Side-chain preferences of a minibinder against YhcF

The starting design was a helical minibinder of 65 residues, modelled against YhcF, a GntR-family DNA-binding transcriptional regulator from Bacillaceae. All structures and effects described here were computed, and none rests on a binding measurement.

Target sequence: MGLTFDNNRPIYLQLMEYLYGQICRTDLKPGEKLPSVRELAVKVGVNPNTVSRTYMEMERKDIVVSKRGQGTFVTEDITVIQELRKKIADDKIGDFILMMNQIGLKNEEILQLMEQKMASRKEEEE

Starting design: MSDEDRAFQRAMAYFRPFFEKQDNPKLEYLADKAMARAKRGGPDAEELFNFASLIFAFLQWRAQQ

A model of the two together, with the target as the first chain:
């Protein structure tokens, strides 16, 4: 059974985001071999060409390295992975702040609410 | 929503009537040909990759109906 995809966005980009999450959490370690194109296509329920496009784009960004005859591997360069994690976080936080500003929250209010939200999550775990 | 997401949605709206007239083997053939040509490079490579991406998203949508 595959992942559920948003059909309003390219499937290969969503697969990239999924794999980036695994890499940034170190579920896929530096230097680790990724599944073959066919293996991943079966696992997530997409056309193999979508996986091929995903791996090609990840290689363009230096996140993975294709080794002819051996497959595709997560980069061994930890600084590339650290930069990827930072870029994803920066993009997501930026989008969040923009959305909150558009409903009238000022940045100081956003920080205050975030602190309150994080504190109440800890209280709920009691 | 990003500019890229909006461009994708506009392109999908444009192509969906054409895609709906094609069966899955025909759509897969078109996407495979577009991917193969795009992999050779050239000035049209990005457009061909994007065209194939539209077909793959349409096929996923169709499979969920």
């Amino acid at each position: 059974m595959g992942l559920t995809f948003d059909n309003n966005r390219p499937i290969y980009l969503q697969l990239m985001e999924y794999l980036y999450g695994q890499i940034c959490r170190t579920d896929l370690k530096p230097g680790e071999k990724l599944p073959s194109v066919r293996e991943l296509a079966v696992k997530v329920g997409v056309n193999p060409n979508t996986v091929s496009r995903t791996y090609m784009e990840m290689e363009r960004k230096d996140i993975v390295v294709s080794k002819r005859g051996q497959g595709t591997f997560v980069t061994e360069d930890i600084t590339v992975i650290q930069e990827l994690r930072k870029k994803i976080a920066d993009d997501k936080i930026g989008d969040f702040i923009l959305m909150m500003n558009q409903i009238g929250l000022k940045n100081e209010e956003i920080l205050q609410l975030m602190e309150q939200k994080m504190a109440s999550r800890k209280e709920e775990e009691e | 929503m990003s500019d890229e997401d909006r461009a994708f949605q506009r392109a999908m709206a444009y192509f969906r009537p054409f895609f709906e007239k094609q069966d899955n083997p025909k759509l897969e053939y078109l996407a495979d040909k577009a991917m193969a040509r795009a992999k050779r490079g050239g000035p049209d490579a990005e457009e061909l990759f994007n065209f194939a991406s539209l077909i793959f998203a349409f096929l996923q949508w169709r499979a969920q109906q």

The binder's first helix lay against the target loop containing N8, R9 and P10. Its second helix met the target's N49, S52 and M56, while its third ran from the target's R53 past N47 and G45 to N7. Each variant was made from the best design so far and compared with it.

The first variant combined K39N and F56L. Binder K39 had hydrogen-bonded to target S52 and rested against M56, and binder F56 had covered target N47 and N49. The pair was predicted to weaken binding greatly. No reliable pose emerged; shortening both side chains may have removed too much contact, but their effects could not be separated.

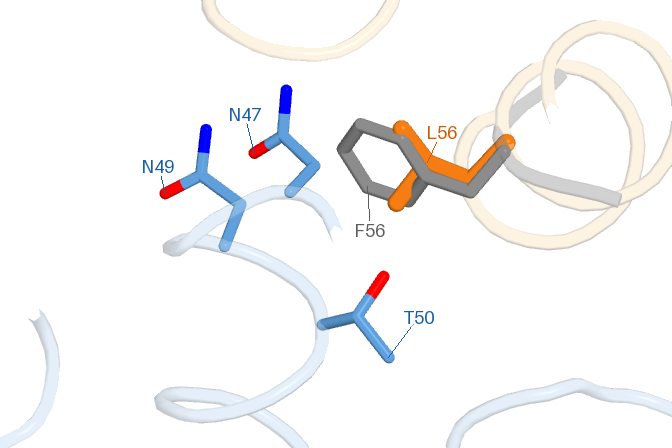
F56L near target N47, N49 and T50, overlaid on the earlier pose, with the old side chain gray, the new one orange and target residues blue. In every panel, a dashed line is a polar contact in that particular model; only those that persist from model to model count as bonds in the text.

M35F, F56E and Q60R were then applied to the starting design, in which M35 touched target N49, F56 lay on N47 and N49, and Q60 hydrogen-bonded to the G45 backbone. This variant was expected to be a stronger binder and became the best design so far. F35 reached target S52 as well as N49. E56 touched target I11 and T50 and formed hydrogen bonds to T50 and the N47 backbone, while R60 kept the G45 bond and lay against F5 and I11. A carboxylate probably suited these polar partners better than a phenyl ring, although the gain belonged to the three mutations together.

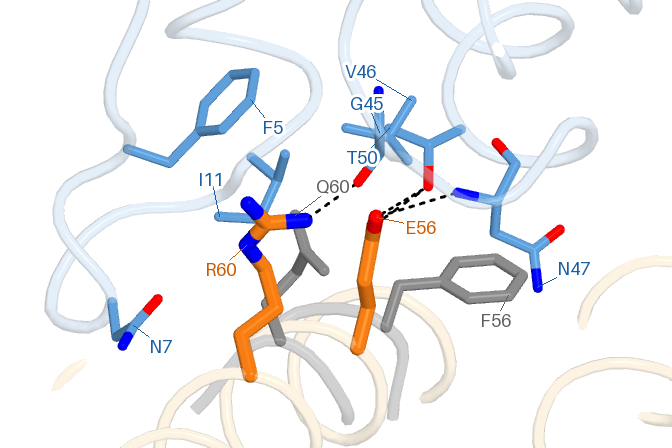
Q60R and F56E with target F5, N7, I11, G45, V46, N47 and T50.

The next variant carried F8W, F35M and R60L. Binder F8 had rested on target N8, R9 and P10, F35 on N49 and S52, and R60 on F5 and I11 while bonding to G45. The calculation strongly disfavored the combination. W8 added a hydrogen bond to the target's N8 backbone, but M35 lost S52, L60 lost the G45 bond, and binder E56 no longer engaged T50. These losses plausibly outweighed the additions, leaving the merit of tryptophan itself unknown.

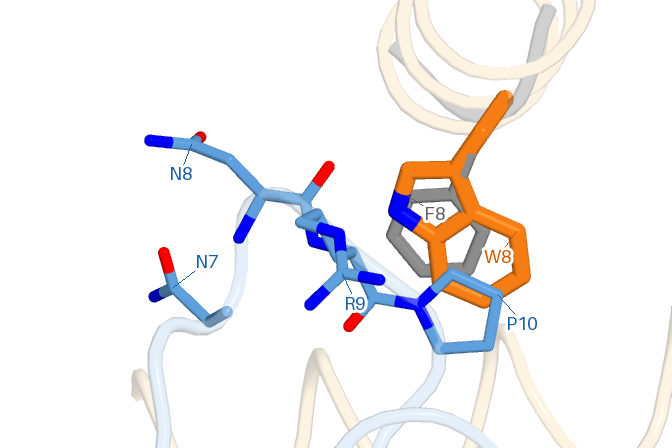
F8W beside target N7, N8, R9 and P10.

R60F, made alone, replaced the arginine that bridged the target's F5, I11 and G45 backbone. It was predicted to weaken binding. The ring still touched F5 and I11 but had no donor for G45, and binder Q64 lost its hydrogen bond to target N7. Nonpolar contact alone apparently did not satisfy this site.

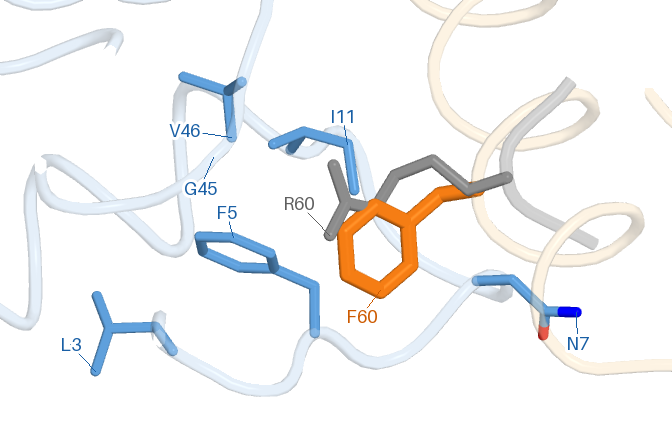
R60F among target L3, F5, N7, I11, G45 and V46.

F8V and E46Y altered the binder's ring on the target's N8 to P10 loop and its glutamate paired with target R53, which also lay near the like-charged E57. A much weaker binder was expected, and the variant could not be placed with confidence. Valine offers less surface to the loop and tyrosine cannot form a salt bridge, so either could have been responsible.

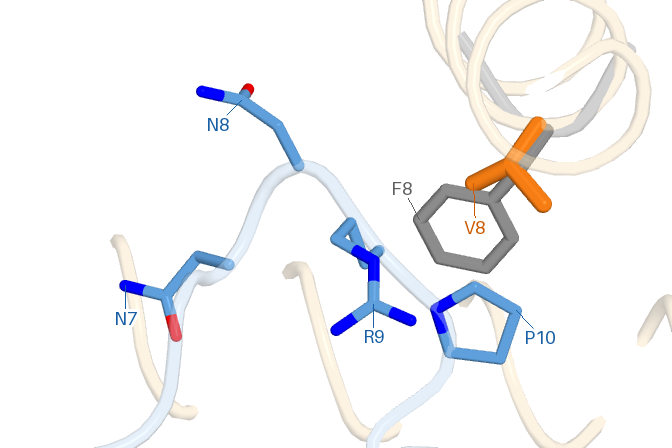
F8V overlaid on the earlier pose, with target N7, N8, R9 and P10.

D32S, F49V and E56L followed. Binder D32 had hydrogen-bonded to target N49, F49 had lain against R53 and M56, and E56 had bonded to N47 and T50. This set was heavily disfavored by the calculation and yielded no dependable pose. Two carboxylates and an aromatic ring had gone at once, probably weakening several anchors together.

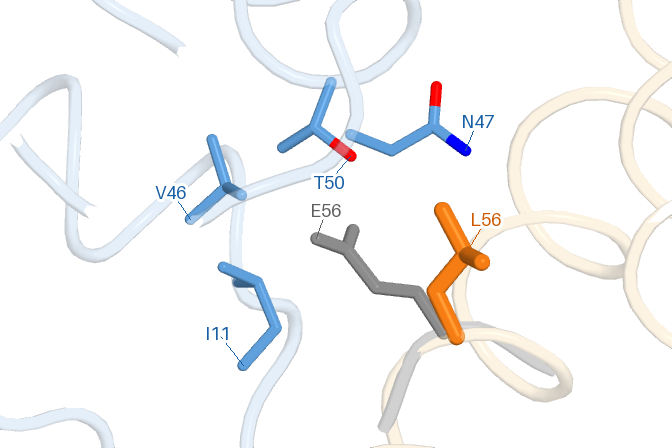
E56L overlaid on the earlier pose, with target I11, V46, N47 and T50.

The single mutation F35L changed the ring that touched target N49 and S52. It was predicted to weaken binding sharply. Leucine kept N49 but did not reach S52. That small loss hardly explained so large an effect, but the result suggested that a broad, flat ring fitted this polar surface better than a branched aliphatic group.

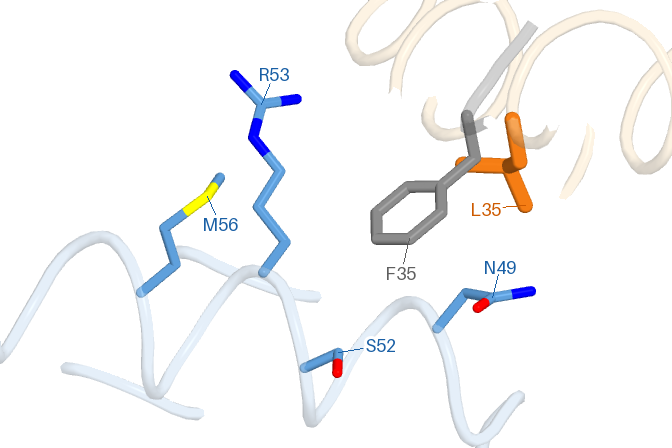
F35L with target N49, S52, R53 and M56.

R60K exchanged one positive side chain for another at the site formed by target F5, I11 and G45. The variant was expected to be a weaker binder. Lysine kept all three contacts, but the interface shifted elsewhere: some new packing appeared, while binder D32 lost its bond to target N49, F49 left M56 and E56 no longer lay against T50. Charge and the G45 bond were thus seemingly insufficient, and arginine's longer reach or flat guanidinium group may have mattered.

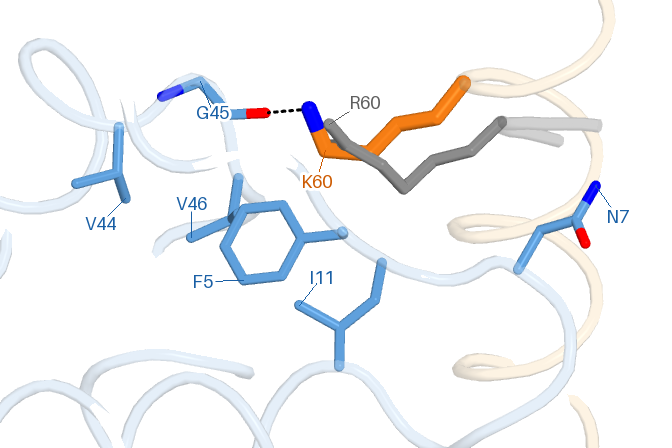
R60K with target F5, N7, I11, V44, G45 and V46.

F49W was paired with A57S. Binder F49 had rested on target R53 and M56, with a backbone hydrogen bond to R53, whereas A57 only grazed N7. The calculation favored this variant, which became the best design so far. W49 kept the earlier contacts and extended to target N49, while S57 merely brushed N7, R9 and I11. Binder F35 gained target N47, and binder K39 replaced D32 as the hydrogen-bond partner of N49. The larger indole was the likelier source of the gain, though it was not tested separately.

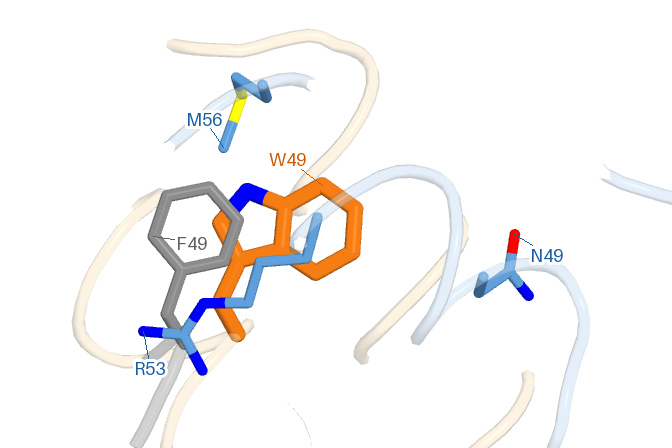
F49W against target N49, R53 and M56.

A31M lengthened a residue of the second helix that had made no steady contact with the target. It was predicted to strengthen binding and was carried forward. Methionine touched target N47 only lightly, and binder E56 regained a hydrogen bond to the N47 backbone. It may have steadied the neighboring side chains, since its own contact explained little.

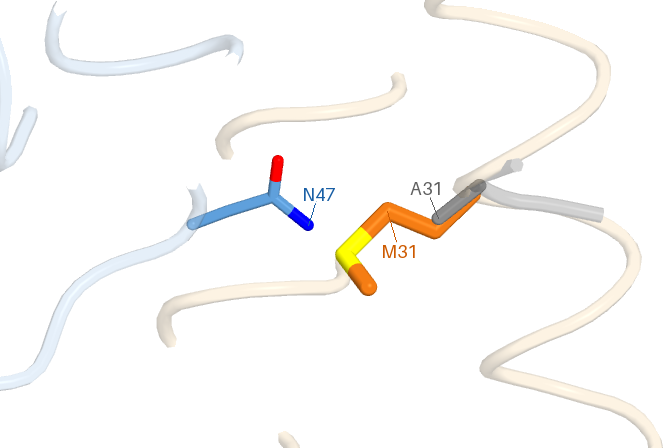
A31M near target N47.

F35V and W49F reduced two aromatic residues, the first lying on target N47 and N49 and the second on N49, R53 and M56. The result was expected to be a far weaker binder. V35 lost N47, F49 lost N49, and binder E46 lost its salt bridge to R53. Because phenylalanine had served at position 49 before, and F35L alone had been costly, valine was the more probable main cause.

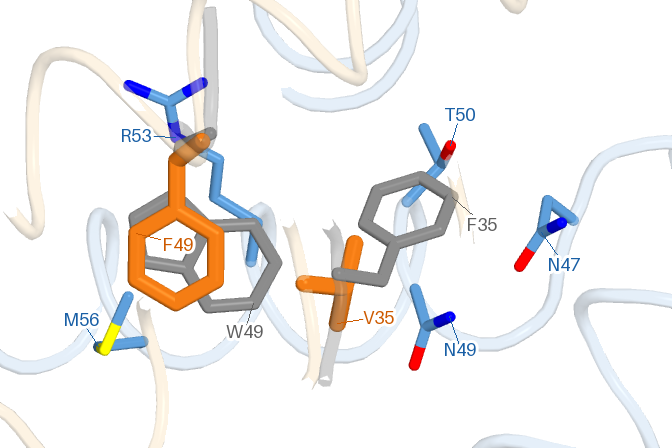
W49F and F35V with target N47, N49, T50, R53 and M56.

D5E lengthened the binder's acidic partner of target R9. Predicted binding was essentially unchanged, and the mutation was not kept. Glutamate preserved the salt bridge but approached the target's like-charged E17, so its extra reach appeared to offer no net benefit.

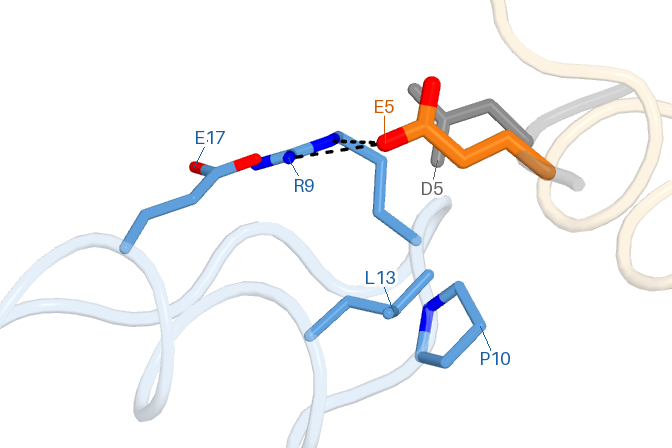
D5E with target R9, P10, L13 and E17.

D5E was next combined with F8H, changing both the partner of target R9 and the ring on N8, R9 and P10. The calculation neither favored nor disfavored the pair. E5 behaved as before, and H8 held R9 and P10 but lost N8. Binder E4 also left target L13, and E56 lost its N47 backbone bond. A smaller, more polar ring seemed adequate on this loop.

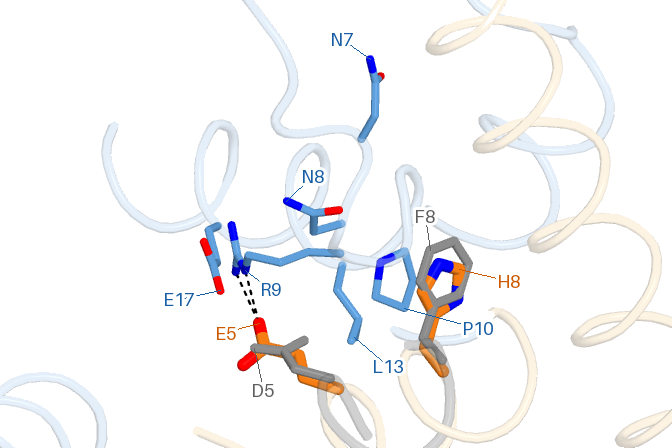
F8H and D5E with target N7, N8, R9, P10, L13 and E17.

Another variant joined D5E, at the salt bridge to target R9, with N24T, at a binder position without steady target contact. It was expected to bind about as well as the best design so far. E5 again paired with R9 near E17, and T24 stayed clear of the target, which probably explained its lack of effect.

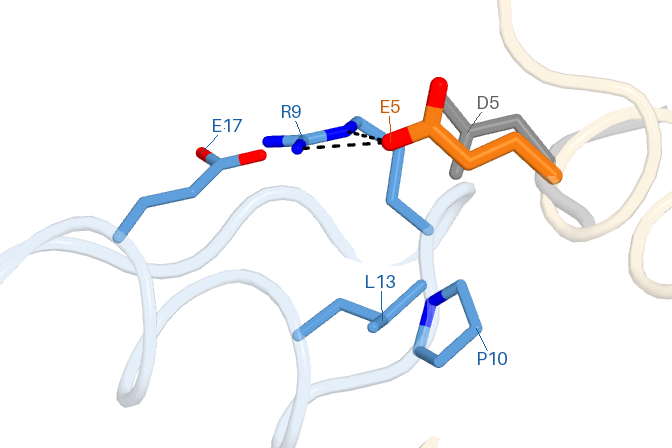
D5E beside target R9, P10, L13 and E17.

F8H, K21R and N24T were made together; of the original residues, only F8 consistently touched the target, at N8, R9 and P10. No appreciable change in binding was predicted. H8 kept all three contacts and hydrogen-bonded to the target's N7 backbone, while binder R60 lost contact with F5. R21 and T24 remained off the interface, and histidine again appeared to be an acceptable ring.

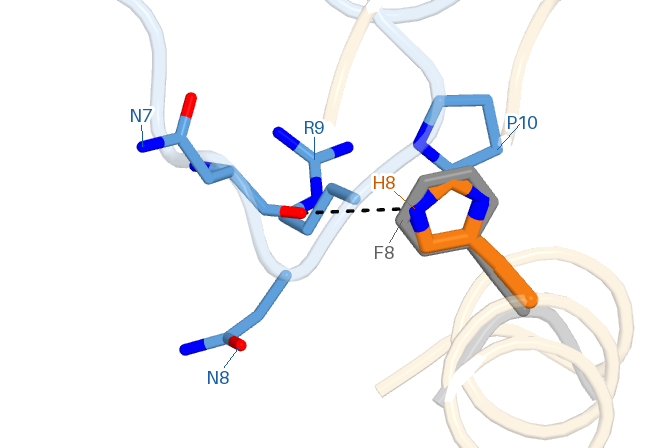
F8H with target N7, N8, R9 and P10.

D5N, N50D and W61S changed the binder's salt bridge to target R9, a hydrogen bond to R53 and a ring lying on N7, respectively. The calculation rated this variant about level with the best design so far. N5 lost the salt bridge, D50 formed one with R53, and S61 hydrogen-bonded to N7. Binder E46 also paired with the target's R60, while the binder's own R60 left F5. Gains and losses may have cancelled.

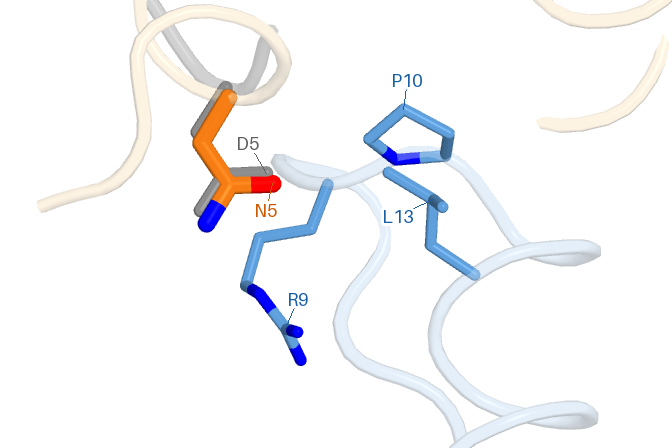
D5N with target R9, P10 and L13.

The best design overall therefore carried A31M, M35F, F49W, F56E, A57S and Q60R. It had a confidently modelled interface and was expected to be a much stronger binder than the starting design.

Final design: MSDEDRAFQRAMAYFRPFFEKQDNPKLEYLMDKAFARAKRGGPDAEELWNFASLIESFLRWRAQQ

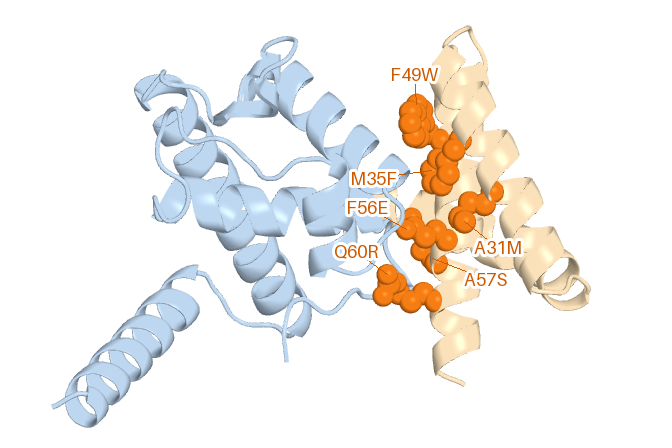
The final complex, with the target pale blue, the binder pale orange and side chains that differ from the start as orange spheres.

Taken together, the predictions favored aromatic residues over the target surface from N47 to M56: phenylalanine at binder position 35 and, in a pair with S57, tryptophan at 49, with methionine at 31 beside target N47. They favored arginine at binder position 60, spanning target F5 and the G45 backbone, and, less directly, glutamate at 56 to bond with N47 and T50. Binder E46, N50 and S53 supplied polar partners for target R53. Phenylalanine or histidine served at binder position 8 and either acid at 5, while positions 21 and 24 tolerated the changes tried. The clearest mutations to avoid were leucine at 35 and phenylalanine or lysine at 60. Valine at 8, 35 or 49, leucine at 56 and tyrosine at 46 appeared only in strongly disfavored combinations, so their individual costs remained uncertain.